The starting design is an antibody Fv that lies across the strands and adjoining loops of Immunity protein 74 from Bacteroidota. Nothing here has been assayed: the structures and all effects on binding are a model's predictions.

Target: MKVEYSILTPSTMKIIVDNKKEMYIQGEGTTEPKFYADIDSIKNWEPPYEQEPITENEKKEIISSIEKASKKGKIPIIFD

Starting design: VH: QITLKESGPTLVKPTQTLTLTCTFSGFSLSNPGWEMSWIRQPPGKALEWLASIGRRGYGFYNPSLKSRLTVTKDTSKNQVVLTMTNMDPVDTATYYCARTDPRGIAYWGQGTLVTVSS VL: DIQMTQSPSSLSTSVGDRVTITCRASQDEGVAPAWYQQKPGKAPKLLIYDVSKLESGVASRFSGSGSGTDFTFTISSLQPEDVATYFCQQMSFFGETFGQGTKLEIK

Predicted structure:
Amino acid sequence: MKVEYSILTPSTMKIIVDNKKEMYIQGEGTTEPKFYADIDSIKNWEPPYEQEPITENEKKEIISSIEKASKKGKIPIIFD
Amino acid sequence: QITLKESGPTLVKPTQTLTLTCTFSGFSLSNPGWEMSWIRQPPGKALEWLASIGRRGYGFYNPSLKSRLTVTKDTSKNQVVLTMTNMDPVDTATYYCARTDPRGIAYWGQGTLVTVSS
Amino acid sequence: DIQMTQSPSSLSTSVGDRVTITCRASQDEGVAPAWYQQKPGKAPKLLIYDVSKLESGVASRFSGSGSGTDFTFTISSLQPEDVATYFCQQMSFFGETFGQGTKLEIK
Repeated sequence: MKVEYSILTPSTMKIIVDNKKEMYIQGEGTTEPKFYADIDSIKNWEPPYEQEPITENEKKEIISSIEKASKKGKIPIIFD
Repeated sequence: QITLKESGPTLVKPTQTLTLTCTFSGFSLSNPGWEMSWIRQPPGKALEWLASIGRRGYGFYNPSLKSRLTVTKDTSKNQVVLTMTNMDPVDTATYYCARTDPRGIAYWGQGTLVTVSS
Repeated sequence: DIQMTQSPSSLSTSVGDRVTITCRASQDEGVAPAWYQQKPGKAPKLLIYDVSKLESGVASRFSGSGSGTDFTFTISSLQPEDVATYFCQQMSFFGETFGQGTKLEIK
């Protein structure tokens, strides 16, 4: 599974899985800076994949991949 | 139906502090996923982002103007307030309130022209 | 801090012509601009977001493309009602940045 992300605003992040499926994650940026991503906003893929369920294993892999990658970046991401 | 409206003075003297209020309806800042933004446009010139504020009340500011700007909110009144200190004639512009979504800014107020002169 | 440099600053062309406007970002930091149309005395109207996605209710003659730091907005066949100023915009964790605008006129 290839997971990419970008922080779009202080309250929103985009996730792309396998260069194909996208979702928007809600959160809140701080001035430290950090981005606190809302785990409960991980719900539905953007069209055309909105009918595909997100499994608990996919969710865990997405979270782990992003938290790990963000440690190397300028803005640490913390899912809570 | 989402609406946004700017209110405040239309004429300000140099060195005075500008206070603008955005009153909005059809959504709430108690929900995450967007920010309220202040954006200005001098006559005939480009748009310039000033400040944004979201659910938890952190203000984010244009770095070139940060020392002059404060953005606050009153969630129960559906209002966001911009304060800009030490106004100068170059600050004459139309000031917009807008909602910044993940996809872009689809919702803008109609804008209010603020003139700074003696 | 990402600067958006837009060109040309103005453009005069004929109804039916293809119009191309470009924006260049100062940094390749996940740039995915939006494009706005603004008519005199009005607030901007969102046309394109996330590089190439058409906003609901926007005519299909408008499109966006690009990657990295170079982005293009296109009107495939200019209509009289398209006379306006067009802006690109980037959002980020640190704020929002607009291009300088392109004033579009009909000859």

Numbering is sequential along each chain. Binder residues are marked VH or VL, and unmarked residues belong to the target. VH E35 hydrogen-bonds to T9 and S11, while VL F93 rests on a largely nonpolar patch of I7, P10, G29, P33, F35 and I75. Salt bridges join VH R56 to E28, VH R103 to E46, VL D50 to K14 and VL K53 to E22. Each step mutates the best design so far, called the parent.

Step 1 is VH G33->R + VH R56->A + VL S92->Y. The glycine grazes S11, T12 and Q26, the arginine pairs with E28, and the serine shares a backbone hydrogen bond with L8. The variant is far inferior by the score. VH R33 reaches E46 and the L8 bond survives, but VH A56 loses E28 and VL F93 leaves P10. These losses may outweigh the new salt bridge.

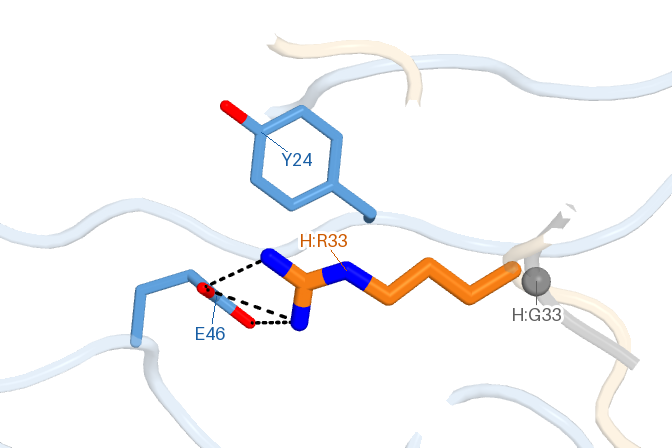
VH G33->R with Y24 and E46, the old binder laid onto the new pose; the old side chain is gray, the new one orange and target residues blue. Dashes in these pictures mark polar contacts in a single prediction; a bond that most other predictions lack is treated as absent in the text.

Step 2, VH D101->Q, changes a residue that only brushes T9. The score is essentially unchanged, and the parent stays. The glutamine brushes T12 instead, suggesting that neither side chain contributes much.

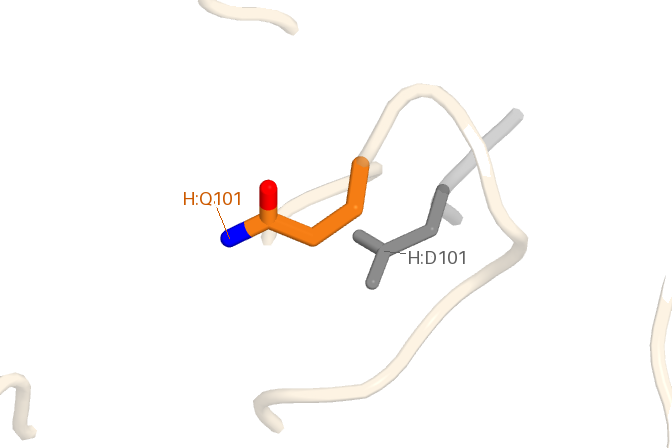
VH D101->Q, with no target residue near enough to draw.

Step 3 is VH Y58->T + VL S92->G + VL F93->L, at residues touching T30, the L8 backbone and the nonpolar patch, respectively. The set is computed to be unfavorable. The threonine hydrogen-bonds to E28, but VH R56 loses its salt bridge there, and the smaller leucine keeps only I7, G29 and I75. Either loss could contribute.

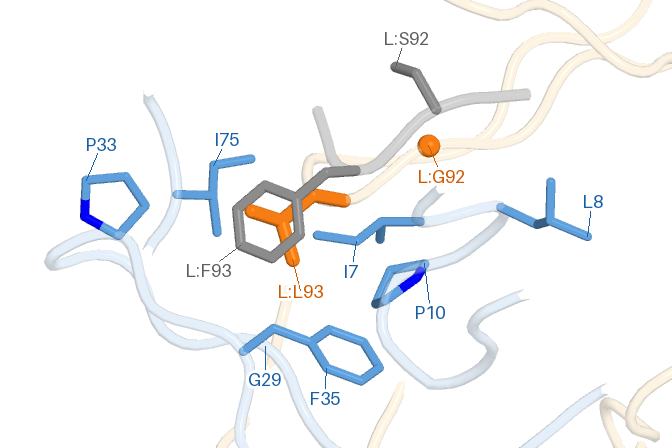
VL F93->L + VL S92->G with I7, L8, P10, G29, P33, F35 and I75.

In step 4, VH G33->S + VH F60->V + VL M91->W, the old residues lie near Q26, against P10 and against T9. The result is inferior by the score. The serine gains a hydrogen bond to D38 and the tryptophan still meets T9, but the valine falls short of the target. The bonds from VH E35 to T9 and VL S92 to L8 also go, perhaps because the altered bulk reseats the loops.

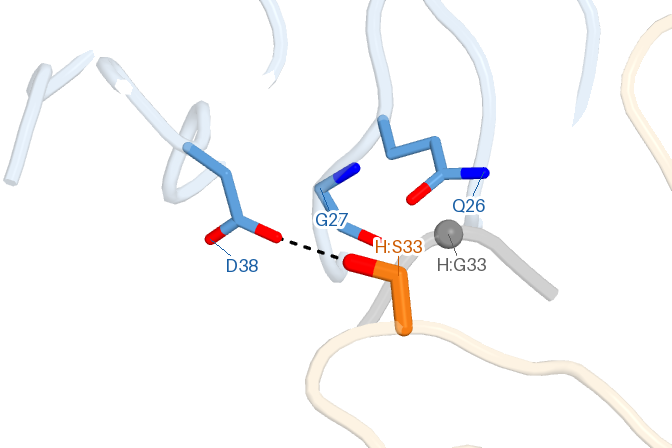
VH G33->S with Q26, G27 and D38, the old binder laid onto the new pose.

Step 5, VH P32->S + VH E35->S + VH R103->M, alters the residues that contact Q26, bond to T9 and S11, and pair with E46. It is computed to be unfavorable. VH S32 bonds to D38, but VH S35 hardly reaches S11 and the methionine finds no steady partner. The lost polar contacts are a plausible cause.

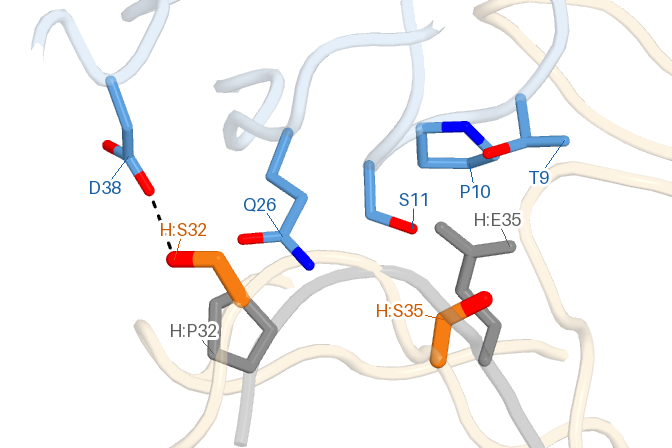
VH E35->S + VH P32->S with T9, P10, S11, Q26 and D38.

Step 6, VL F93->D, puts a carboxylate in place of the ring on the nonpolar patch. The variant is superior by the score and becomes the parent. The aspartate merely grazes I75, and the pose shifts. VL Q27 now hydrogen-bonds to K74, VH T100 meets T9 and VL D50 meets L8, while the earlier hydrogen bonds to T9 and L8 disappear. The gain may come from this repositioning, since the aspartate's own contacts do not explain it.

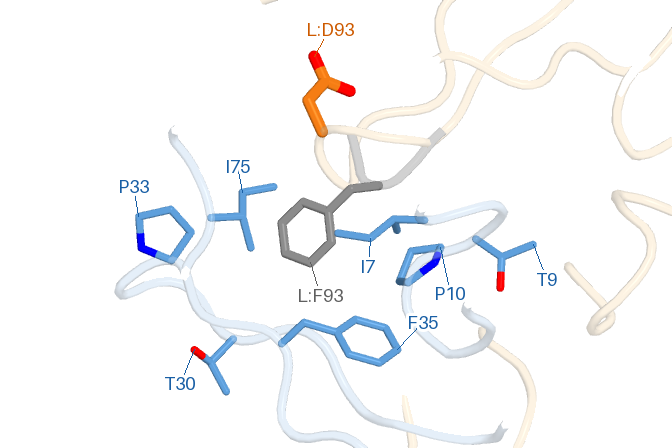
VL F93->D with I7, T9, P10, T30, P33, F35 and I75.

Step 7, VH G54->T, adds a side chain where glycine makes no steady contact. It is inferior by the score. The threonine lies against P10, while VH R55 loses a salt bridge to E28, VH G33 a backbone bond to S11, and VH F60 its contact with T31. In this setting the added bulk seems to displace its neighbors.

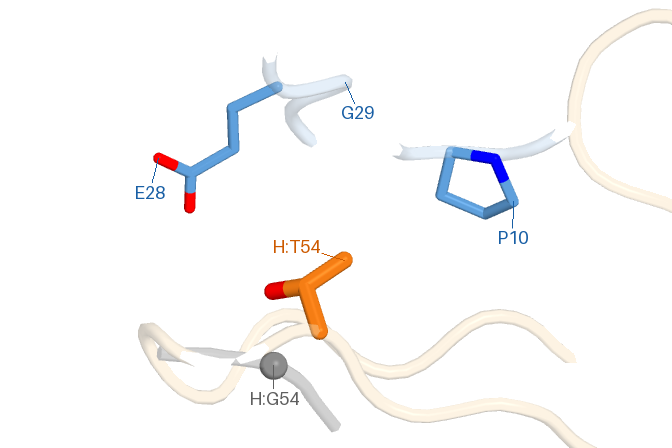
VH G54->T with P10, E28 and G29.

Step 8 is VH G54->T + VH R56->L + VH P102->Y. The glycine has no steady partner, the arginine holds E28 by charge and backbone, and the proline touches T12. The combination is computed to be favorable, and all three mutations join VL D93 in the new parent. The threonine now hydrogen-bonds to E28, the leucine keeps the backbone bond and packing there, and the tyrosine spans T12 and Y24. Neutral contacts around E28 and a ring against Y24 may more than replace the salt bridge. Since the threonine alone is unfavorable, its companions matter, though their shares cannot be separated.

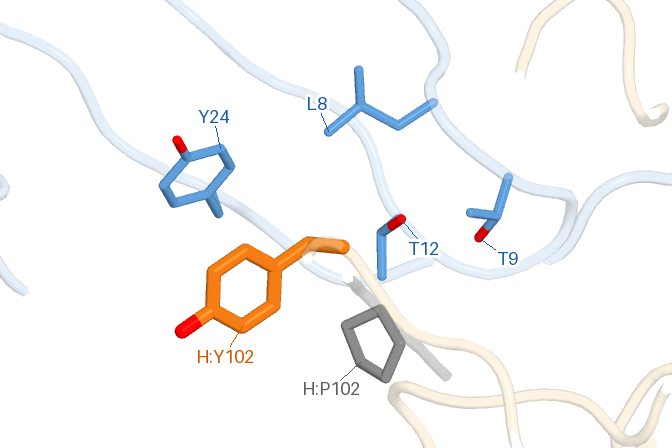
VH P102->Y with L8, T9, T12 and Y24.

Step 9 is VH E35->D + VH Y58->N + VL G30->N. The glutamate bonds to T9 and S11, the tyrosine covers E28 and T30, and the glycine has no steady contact. The variant is level with the parent by the score and is not kept. The shorter acid preserves both bonds, VH N58 bonds to E28 and the G29 backbone, and VL N30 touches S6. The exchange appears to be roughly even.

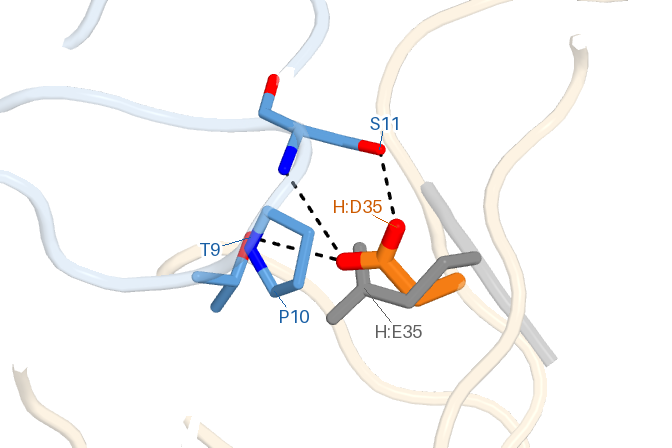
VH E35->D with T9, P10 and S11.

Step 10, VH Y102->G, removes the ring lying on T12 and Y24. The mutation is computed to be unfavorable. The glycine backbone bonds to T12, and VH R103 engages Y24 and E46, but VL K53 loses its bond to Y24 and VH P32 leaves Q26. This isolated change supports a role for the tyrosine, probably through packing, though glycine may also loosen the loop.

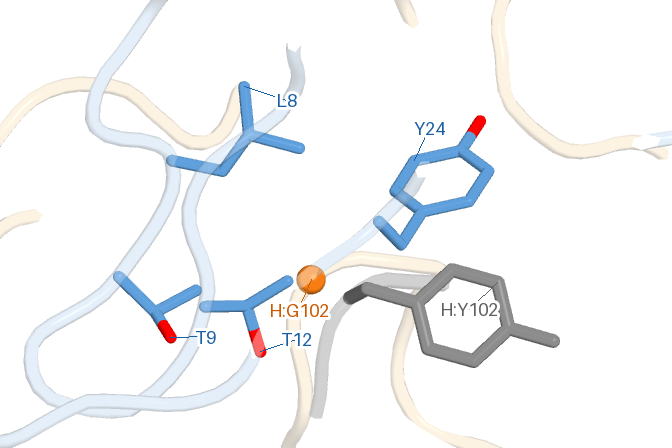
VH Y102->G with L8, T9, T12 and Y24.

In step 11, VH G33->N + VH E35->H + VH L56->Y, the old residues skim Q26, bond to T9 and S11, and hold E28. The variant is far inferior by the score. The asparagine bonds to Q26, but the histidine and tyrosine make contact without their predecessors' hydrogen bonds, and VH W34 loses its backbone bond to S11. Disruption around S11 is a likely contributor.

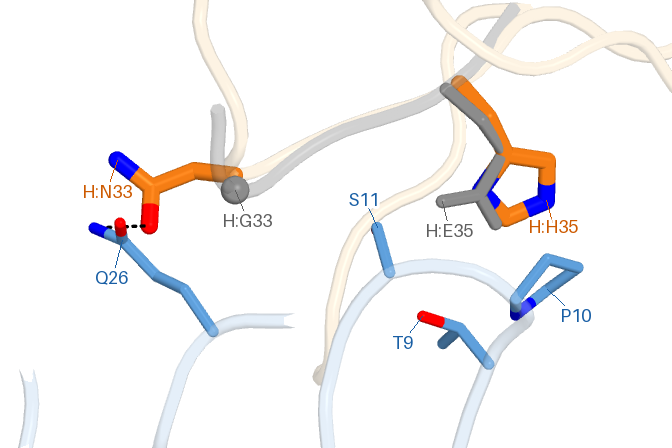
VH E35->H + VH G33->N with T9, P10, S11 and Q26.

Step 12 is VH L56->W + VH Y58->R + VL D93->R. Both VH residues lie against E28, and in this parent the aspartate forms a salt bridge with K74. The set is computed to be strongly unfavorable. The model cannot place the binder reliably, so crowding near E28 and repulsion from K74 remain conjectures.

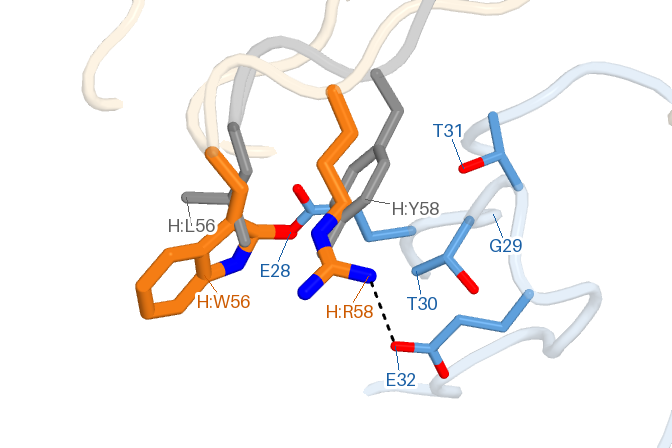
VH Y58->R + VH L56->W with E28, G29, T30, T31 and E32.

Step 13 is VH W34->N + VH F60->S + VH T100->Q. The tryptophan backbone bonds to S11, the phenylalanine covers P10, G29, T30 and T31, and the threonine skims T9 and S11. By the score, the result is far inferior. No dependable pose emerges. Removing two aromatic rings may cost both interface packing and support for the loops.

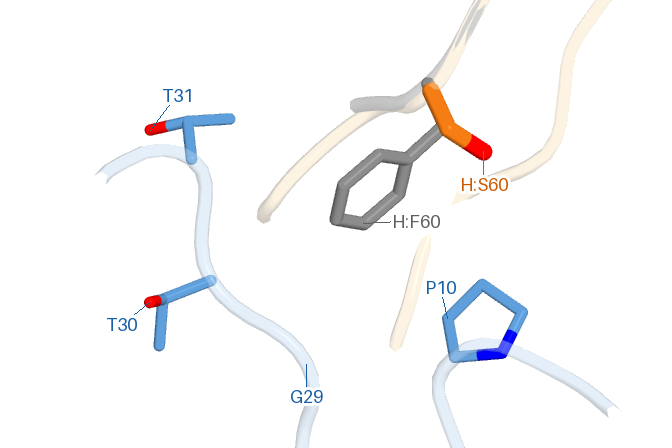
VH F60->S with P10, G29, T30 and T31, the variant laid onto the parent's pose.

Step 14, VH G57->V + VH G59->R + VL E29->N, changes residues in faint contact with E28, T31 and K74. It is computed to be highly unfavorable. The valine and arginine remain marginal and the asparagine has no steady partner, so contacts do not explain the drop. The glycines may allow a loop shape that other residues strain.

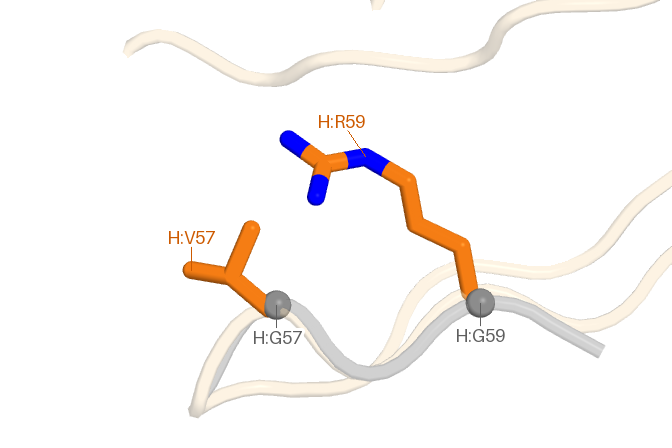
VH G57->V + VH G59->R, with no target residue near enough to draw.

Step 15, VH E35->Q + VH G57->K + VH F60->T, replaces the acid at T9 and S11, a glycine near E28, and the ring spanning P10 and G29 to T31. The variant is far inferior by the score. The glutamine touches P10 but loses both hydrogen bonds, the lysine finds no partner, and the threonine only grazes T31. Losing polar and aromatic anchors together probably accounts for much of this.

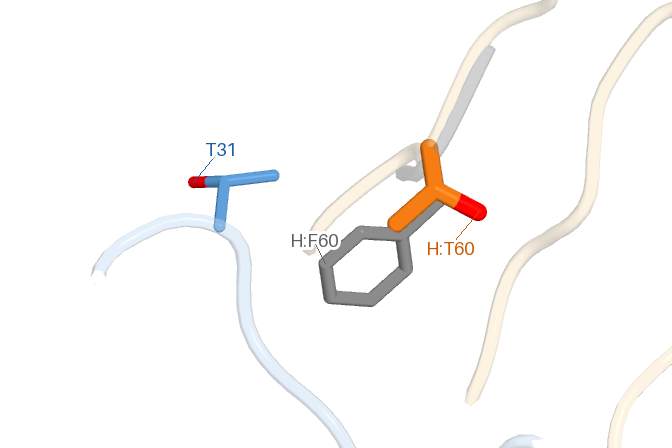
VH F60->T with T31, the old binder laid onto the new pose.

Step 16 is VH P32->S + VL D50->W + VL D93->F. The proline touches Q26, VL D50 engages K14 and Y24, and VL D93 pairs with K74. The combination is computed to be unfavorable. The serine bonds to Q26, the tryptophan lies on L8 and Y24, and the phenylalanine regains much of its original patch. The added packing apparently does not repay the lost salt bridges.

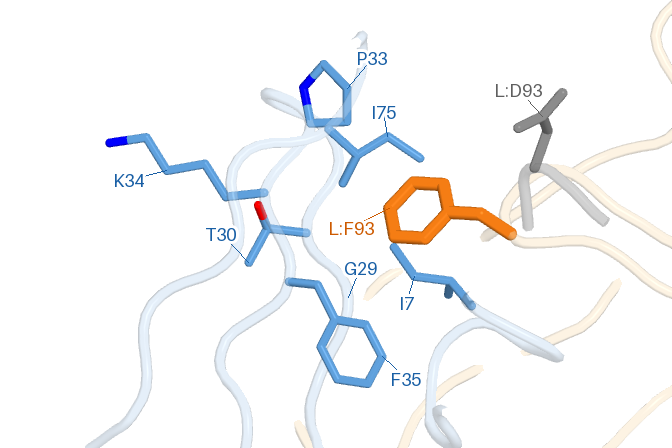
VL D93->F with I7, G29, T30, P33, K34, F35 and I75.

Step 17, VH W34->I, changes a residue whose backbone bonds to S11. It is computed to be about neutral, and the parent stays. Isoleucine keeps the bond and VH G33 adds another to S11, which suggests that the ring itself is dispensable.

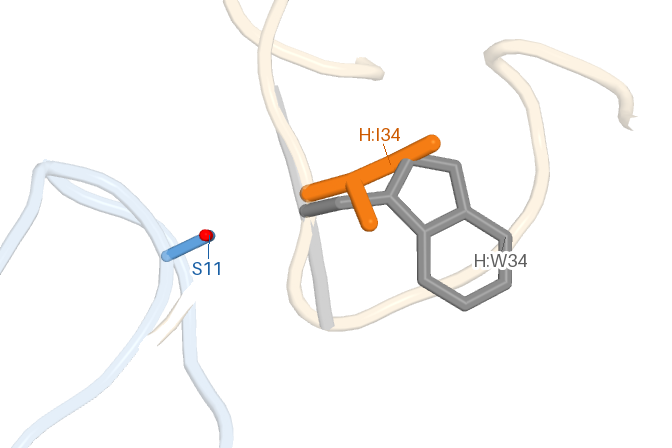
VH W34->I with S11.

The best design is the parent from step 8, carrying VH G54->T + VH R56->L + VH P102->Y + VL F93->D. It is far superior to the start by the score, and its interface is predicted with confidence.

Final design: VH: QITLKESGPTLVKPTQTLTLTCTFSGFSLSNPGWEMSWIRQPPGKALEWLASITRLGYGFYNPSLKSRLTVTKDTSKNQVVLTMTNMDPVDTATYYCARTDYRGIAYWGQGTLVTVSS VL: DIQMTQSPSSLSTSVGDRVTITCRASQDEGVAPAWYQQKPGKAPKLLIYDVSKLESGVASRFSGSGSGTDFTFTISSLQPEDVATYFCQQMSDFGETFGQGTKLEIK

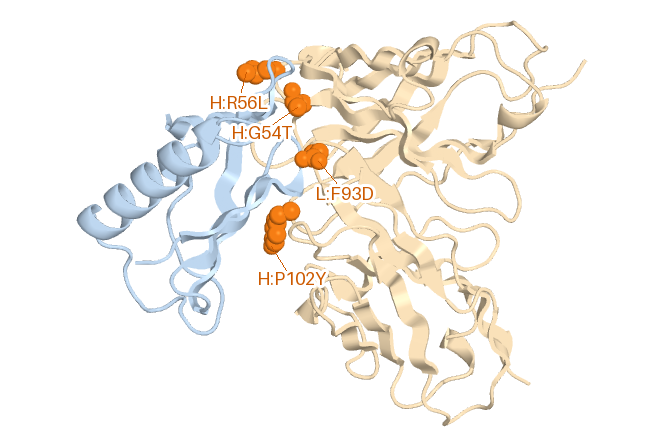
The final complex, with the target pale blue, the binder pale orange and side chains that differ from the start as orange spheres.

Against this target, the predictions favor an acid at VH 35 to hydrogen-bond with T9 and S11, and aromatic rings at VH 60, over P10 and G29 to T31, and at VH 102, against T12 and Y24. E28 can be held without a salt bridge, through hydrogen bonds and packing from VH T54, VH L56 and VH Y58. On the light chain, the favored design matches charges: VL D50 with K14, VL K53 with E22 and VL D93 with K74, leaving VL F94 to cover the nonpolar patch.

The predictions argue against stripping the side chain from VH 102 or adding VH T54 alone. With less certainty, because the mutations come in groups, they also disfavor removing the acid at VH 35, shrinking VH F60, reversing the charge at VL 93, and replacing the glycines at VH 33, VH 57 and VH 59.